# Editing an antibody Fv against ThiS

The target was the thiamine biosynthesis protein ThiS from *Mogibacterium*.

Target sequence: MIRVNGREHEYIKDMTIEELIVALEYNPVRIAVEYMGRILPRSEYGRVVIADGDCIEIVCFMGGG

Starting Fv, numbered sequentially along each chain: VH: EVQLVESGGGLVQPGGSLRLSCAASGFTFSDNLMHWVRQAPGKGLEWIGEIYPRLNQINVHEKFKDRFTISVDKAKNSAYLQMNSLRAEDTAVYYCTRGEVTDDPYLPIDVWGQGTLVTVSS VL: DIQLTQSPSSLSASVGDRVTITCRASESVSEHGKNFLQWYQQKPGKAPKLLIYAADKLESGVPSRFSGSGSGTDFTLTISSLQPEDFATYYCQQDLTPLTFGQGTKLEIK

This is the structural model for those sequences.
Amino acid sequence: MIRVNGREHEYIKDMTIEELIVALEYNPVRIAVEYMGRILPRSEYGRVVIADGDCIEIVCFMGGG
Amino acid sequence: EVQLVESGGGLVQPGGSLRLSCAASGFTFSDNLMHWVRQAPGKGLEWIGEIYPRLNQINVHEKFKDRFTISVDKAKNSAYLQMNSLRAEDTAVYYCTRGEVTDDPYLPIDVWGQGTLVTVSS
Amino acid sequence: DIQLTQSPSSLSASVGDRVTITCRASESVSEHGKNFLQWYQQKPGKAPKLLIYAADKLESGVPSRFSGSGSGTDFTLTISSLQPEDFATYYCQQDLTPLTFGQGTKLEIK
């Protein structure tokens, strides 16, 4: 299991942060990602492979309703 | 040098369709955010939608979702706006634009094409 | 949608004047300490040109007489000493989707 925004999600072997973002239907250009306590640059999304037990925080930059 | 060139504008009757094209050069097309923005004669600017080509991630304003579709052809470094069921109120200059994607969360529209005029008239 | 209202809608000024234009958002355009507010200049028959992004950051190649300030819902564009080439229409724009533009401020020679 991995944790995304405090919620448990299935661990998938060899999944990158970018693939997770797409699978969870986030807009990758309108978010920031904190991976294991550090802000992950957008340029790293496609090459960071998620490990079992990882913690990920995703922040959206969207207008309020 | 970074360039965006729109084409495909013209005169069309109400209820008609038109496909606008945007040819991009001078930057990594797939890694940048592309928008369509329009401006009716003598009026302000109106955002239509955006696409992130690398992931084919599309966001079209609810006002246009039923009639307008945004797409890309990465092999041709081109973006498209398909407009259907056109109305007189769709008469405008249509701009293809780039939002530069960096590690910074800001996405300013920093490059604009010259625009292409669409006139919807009987 | 976040509505942006510019003030004034038009203004006349002389070369050398200090000009201020305001932009008020119907909701905050600040998220996590970041201001998602841009300013554009548009001359007749031309596409808009980016001047300021993130409320106060000057775009490369834009003269230093242009500056921006503000946060939350209230923003200001300032031209410190107006030049002949600055007579144009100015738009604010926010990019917390859906993107919206202000109605514009037309700056004319007096």

All structures and binding outcomes here are computer predictions, not measurements.

## 1. Heavy Gly99Ser, Leu107Gly and Ile109Met

The CDR-H3 mutant carrying heavy Gly99Ser, Leu107Gly and Ile109Met was predicted to bind worse than the start, which remained the incumbent. It could not be placed reliably on the target. Of the original residues, only heavy Leu107 had made steady contacts, against target Val29 and Arg30. Losing that side chain was a plausible cause, though no edit was isolated.

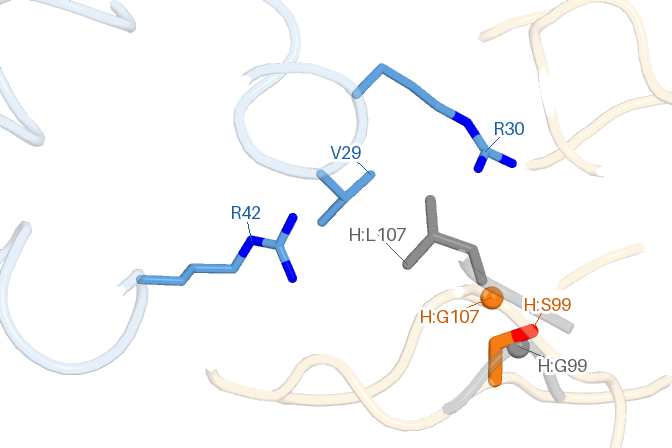
Heavy Leu107Gly and Gly99Ser with target Val29, Arg30 and Arg42, showing old side chains in gray, new in orange and target residues in blue. In every panel, a dashed line is a polar contact in that particular model; only those that persist from model to model count as bonds in the text.

## 2. Heavy Leu107Trp

Heavy Leu107Trp left predicted binding essentially unchanged and was not kept. The larger ring still lay against target Val29 and Arg30 and also reached Phe61. Light-chain packing was gained in CDR-L1 but lost in CDR-L3, perhaps an even trade.

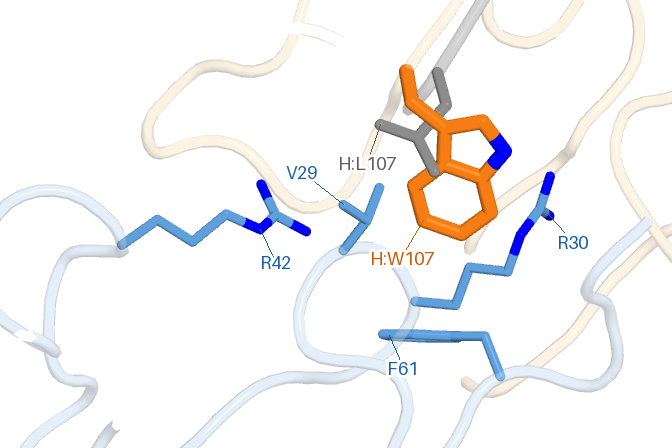
Heavy Leu107Trp with target Val29, Arg30, Arg42 and Phe61.

## 3. Heavy Leu33Pro

Heavy Leu33Pro, in CDR-H1, was predicted to impair binding and was discarded. The leucine had rested on target Val29, whereas the mutant had no dependable pose. Proline restricts the backbone and lacks an amide hydrogen, so it may have distorted the loop.

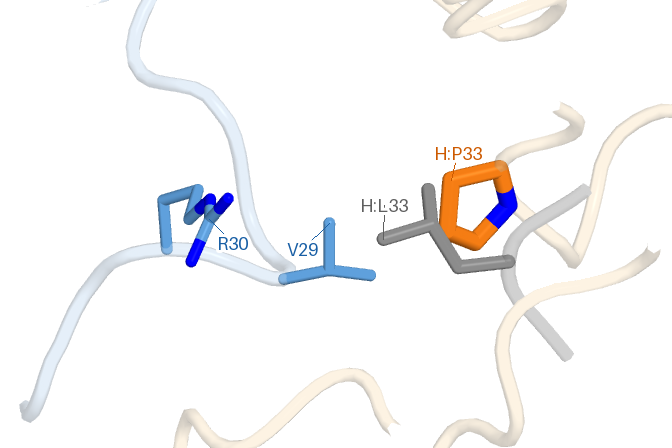
Heavy Leu33Pro with target Val29 and Arg30.

## 4. Heavy Leu33Phe, light His32Leu and light Thr97Lys

Together, heavy Leu33Phe, light His32Leu and light Thr97Lys ranked about level with the incumbent, which stayed. In a shifted pose, heavy Phe33 added target Arg30 and Met62 to its contacts, and light Leu32 added target Glu57. However, light Lys97 lost threonine's packing on target Arg30 and its backbone hydrogen bond to Gly63, possibly offsetting those gains.

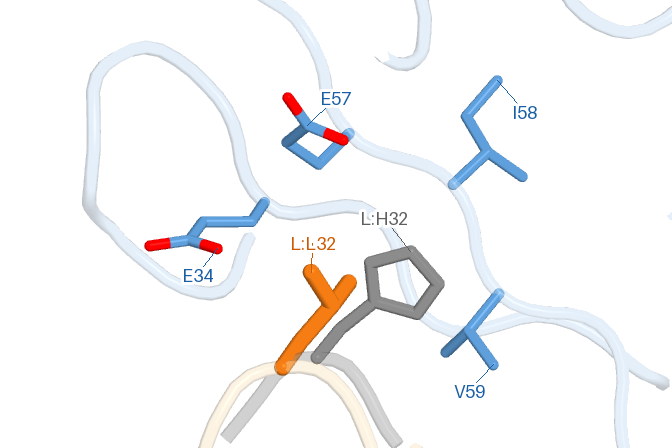
Light His32Leu with target Glu57 and Val59, the old binder laid onto the new pose.

## 5. Heavy Leu55Asp, heavy Thr102Val and light Glu31Pro

Predicted binding held steady with heavy Leu55Asp, heavy Thr102Val and light Glu31Pro, and none was retained. Heavy Asp55 gave up packing on target Glu18, Val22 and Pro28 and put a like charge beside Glu18. The other edited positions kept their contacts. Tolerance of such unfavorable chemistry suggested that this CDR-H2 patch contributed little.

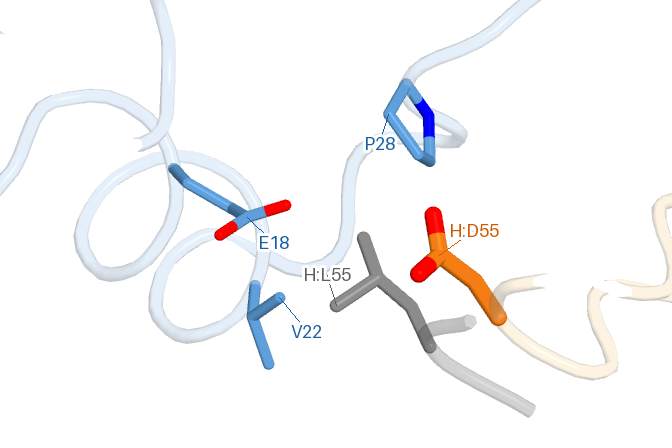
Heavy Leu55Asp with target Glu18, Val22 and Pro28.

## 6. Light Glu27Val

Light Glu27Val made no clear difference to predicted binding and was dropped. This CDR-L1 glutamate had only grazed target Gly64, and valine merely brushed Gly64 and Gly65, which have no side chains to pack against.

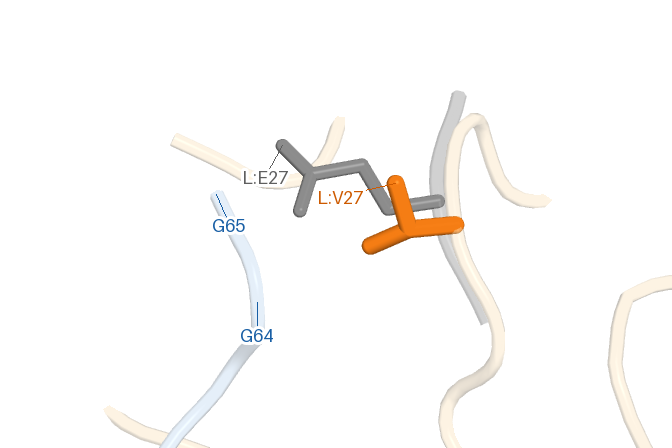
Light Glu27Val with target Gly64 and Gly65.

## 7. Light His32Ile

Light His32Ile was predicted to improve binding, and this mutant became the incumbent. Histidine had packed only on target Val59, while isoleucine also covered Ala32 and Phe61. Elsewhere, the heavy Pro105 backbone gained a hydrogen bond to target Arg42. A branched, nonpolar side chain probably suited this hydrophobic patch. Leucine had brought no gain in mutant 4, but its shape differs and it came with other edits.

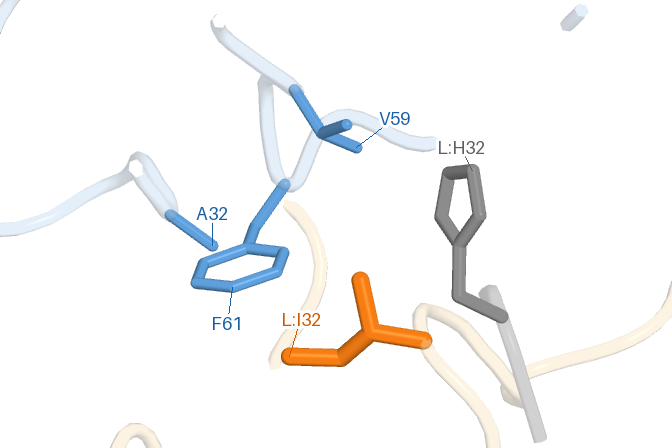
Light His32Ile with target Ala32, Val59 and Phe61.

## 8. Light Leu99Met

Light Leu99Met, in CDR-L3, ranked lower and was rejected. Both side chains only skimmed target Arg30, but light Asp95 lost its salt bridge to that arginine, and light Thr97 lost its packing against it. The cost therefore seemed indirect, arising through the neighbors.

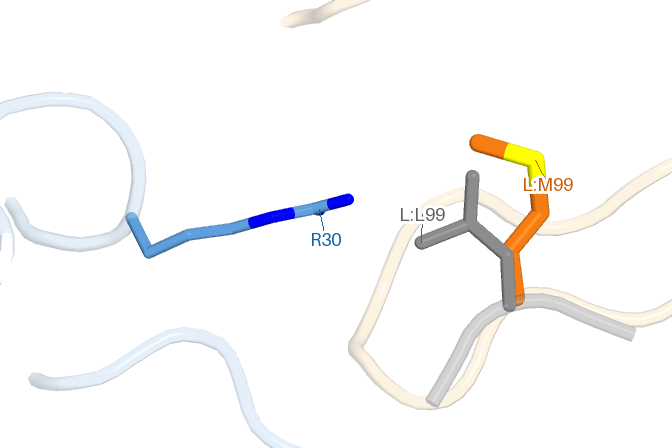
Light Leu99Met with target Arg30.

## 9. Heavy Asp103Gln

Predicted binding was greatly reduced by heavy Asp103Gln, so the incumbent stood. This CDR-H3 aspartate had packed on target Pro41 and hydrogen-bonded to Ser43 and the backbone of Arg42 and Ser43. With glutamine, no convincing pose emerged. A short carboxylate suits the exposed backbone amides at the start of a helix, and the longer, neutral glutamine probably could not fill that role.

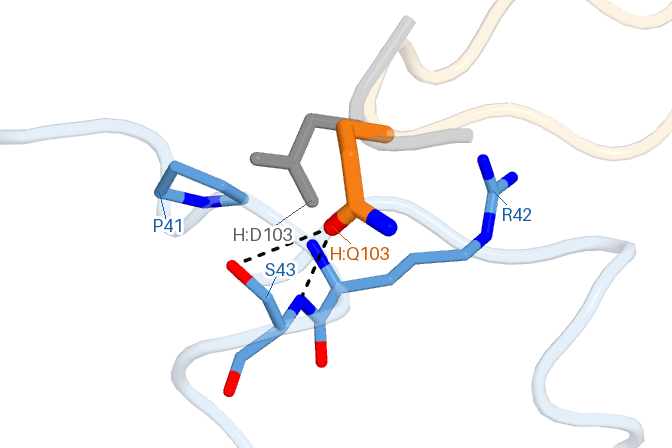
Heavy Asp103Gln with target Pro41, Arg42 and Ser43.

## 10. Heavy Leu33Ile, heavy Pro105Tyr and light Asp95Glu

The mutant with heavy Leu33Ile, heavy Pro105Tyr and light Asp95Glu ranked about the same and was set aside. Heavy Ile33 and light Glu95 preserved their predecessors' contacts. Heavy Tyr105 reached much further than proline, hydrogen-bonding to target Tyr45 and the Leu40 backbone, but heavy Val101 and Asp104 lost contacts. A larger footprint at one position did not guarantee better predicted binding.

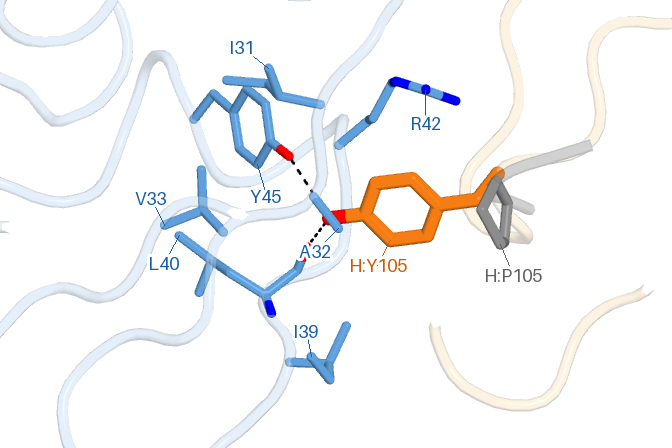
Heavy Pro105Tyr with target Ala32, Ile39, Leu40, Arg42 and Tyr45.

## 11. Light Thr97Leu

Light Thr97Leu was predicted neither to stabilize nor to destabilize the complex, and the incumbent remained. Leucine kept the backbone-to-backbone hydrogen bonds with target Phe61 and Gly63 and added packing on Met62. Lacking a hydroxyl, it lost threonine's side-chain bond to the Phe61 backbone, which may have canceled the gain.

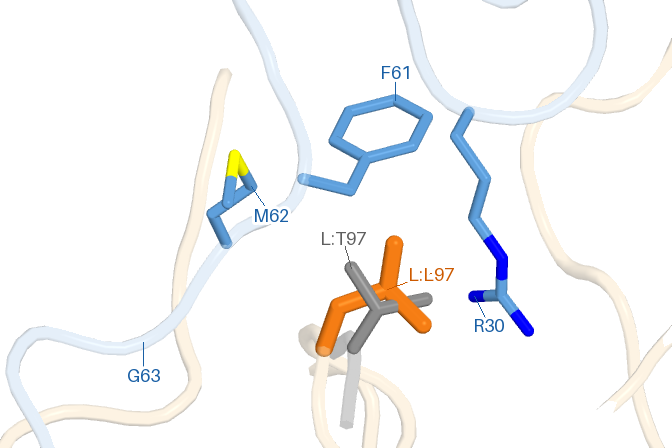
Light Thr97Leu with target Arg30, Phe61, Met62 and Gly63.

## 12. Heavy Glu50Gln

Heavy Glu50Gln was predicted to destabilize the complex severely and was discarded. This CDR-H2 glutamate had formed a salt bridge with target Arg30, and the mutant could not be positioned with confidence. Because glutamine is nearly the same size, the missing negative charge was the likely cause.

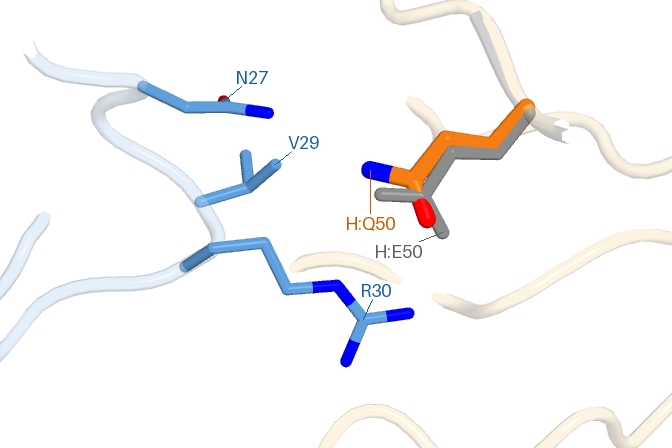
Heavy Glu50Gln with target Asn27, Val29 and Arg30, the mutant laid onto the earlier design's pose.

## 13. Heavy Arg54Lys

With heavy Arg54Lys, predicted binding was about unchanged, so arginine stayed. Lysine kept the positive charge but lost the salt bridge to target Glu18. As in mutant 5, contact with Glu18 appeared dispensable.

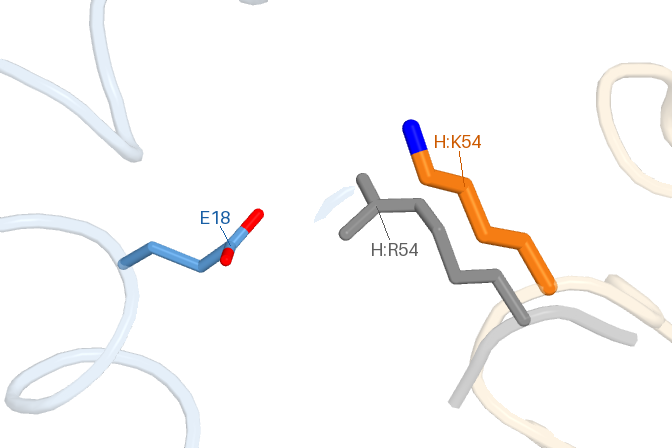
Heavy Arg54Lys with target Glu18.

## 14. Heavy Thr102Gln, heavy Leu107Trp and light Thr97Leu

The mutant combining heavy Thr102Gln, heavy Leu107Trp and light Thr97Leu was predicted to bind better and became the incumbent. Heavy Trp107 hydrogen-bonded to the target Val29 backbone and reached Phe61, while light Leu97 again met target Met62. Heavy Gln102 lost threonine's backbone bond to target Arg42, as did heavy Asp104 and Pro105 their own, but heavy Asp103 gained one.

The tryptophan and leucine edits had each been neutral alone, the former before light Ile32 was present, and glutamine was never tried alone here. The edits may have cooperated, but none could be credited individually.

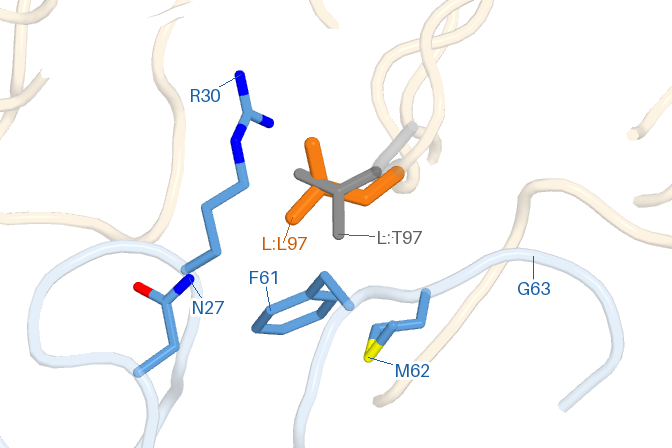
Light Thr97Leu with target Arg30, Phe61, Met62 and Gly63.

## 15. Heavy Gln57Tyr

Heavy Gln57Tyr ranked alongside the incumbent and was not adopted. The ring kept glutamine's packing on target Pro28 and added Asn27, but extra coverage of this loop apparently counted for little.

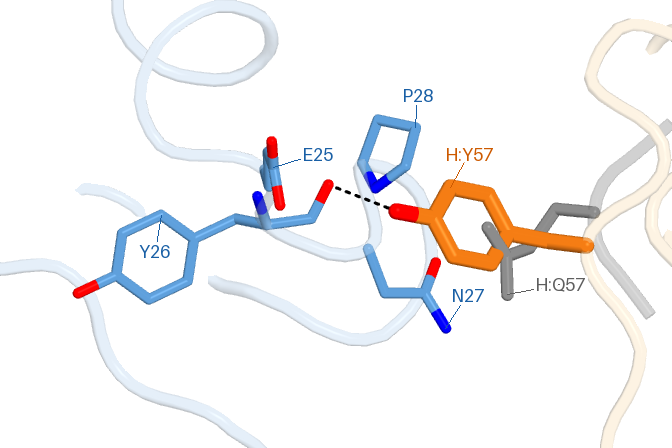
Heavy Gln57Tyr with target Glu25, Tyr26, Asn27 and Pro28.

## 16. Light Phe36Met

Predicted binding was improved by light Phe36Met, which was carried forward. Both side chains lay against target Phe61, so the direct contact did not explain the result. Flexible methionine may have let its neighbors settle, since heavy Trp107 gained packing on target Ile31, and light Ile32 on target Ile39.

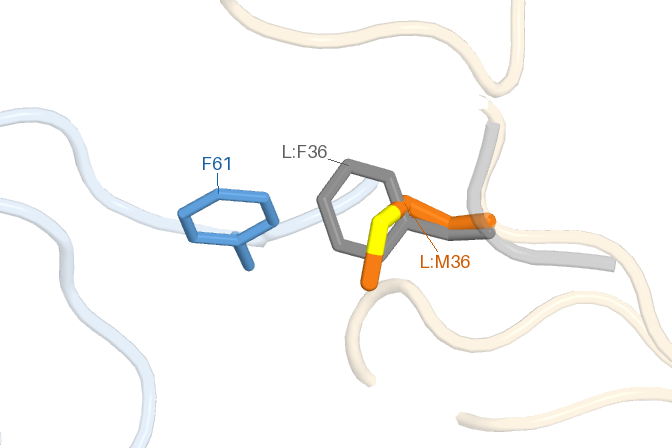
Light Phe36Met with target Phe61.

## 17. Heavy Asn59Tyr

Heavy Asn59Tyr, in CDR-H2, had no evident effect on predicted binding and was left out. Asparagine had scarcely reached target Asn27, whereas tyrosine packed on Met62. Light Glu31 meanwhile lost contact with target Val59, perhaps balancing the gain.

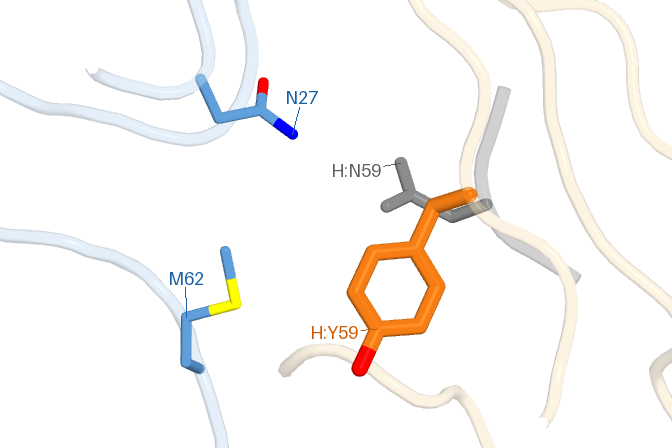
Heavy Asn59Tyr with target Asn27 and Met62.

## What ThiS wants from a binder

Mutant 16 was the best design and ranked far higher than the start, with a confidently predicted interface. It carried heavy Thr102Gln and Leu107Trp, and light His32Ile, Phe36Met and Thr97Leu.

Final sequence: VH: EVQLVESGGGLVQPGGSLRLSCAASGFTFSDNLMHWVRQAPGKGLEWIGEIYPRLNQINVHEKFKDRFTISVDKAKNSAYLQMNSLRAEDTAVYYCTRGEVQDDPYWPIDVWGQGTLVTVSS VL: DIQLTQSPSSLSASVGDRVTITCRASESVSEIGKNMLQWYQQKPGKAPKLLIYAADKLESGVPSRFSGSGSGTDFTLTISSLQPEDFATYYCQQDLLPLTFGQGTKLEIK

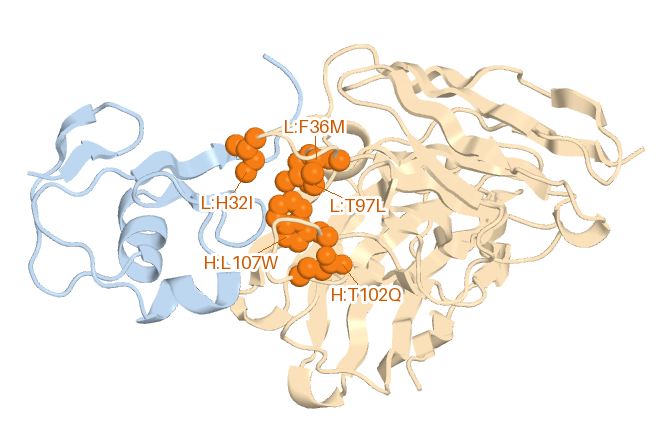
The whole final complex, with the target pale blue, the binder pale orange and side chains that differ from the start as orange spheres.

The predictions favored two acidic anchors: heavy Glu50 against target Arg30, and heavy Asp103 at the helix beginning with target Arg42 and Ser43. Light position 95 also paired with target Arg30, and either acidic side chain made that bridge.

Around these anchors, they favored nonpolar cover for target Val29, Val59, Phe61 and Met62. That meant isoleucine at light 32, methionine at light 36 and, as a set with heavy Gln102, tryptophan at heavy 107 and leucine at light 97. Heavy positions 54, 55, 57 and 59 and light position 27 tolerated the changes tried, without benefit.

The predictions argued against replacing either anchor with glutamine, putting proline at heavy 33 or methionine at light 99 and, less certainly, removing the side chain at heavy 107.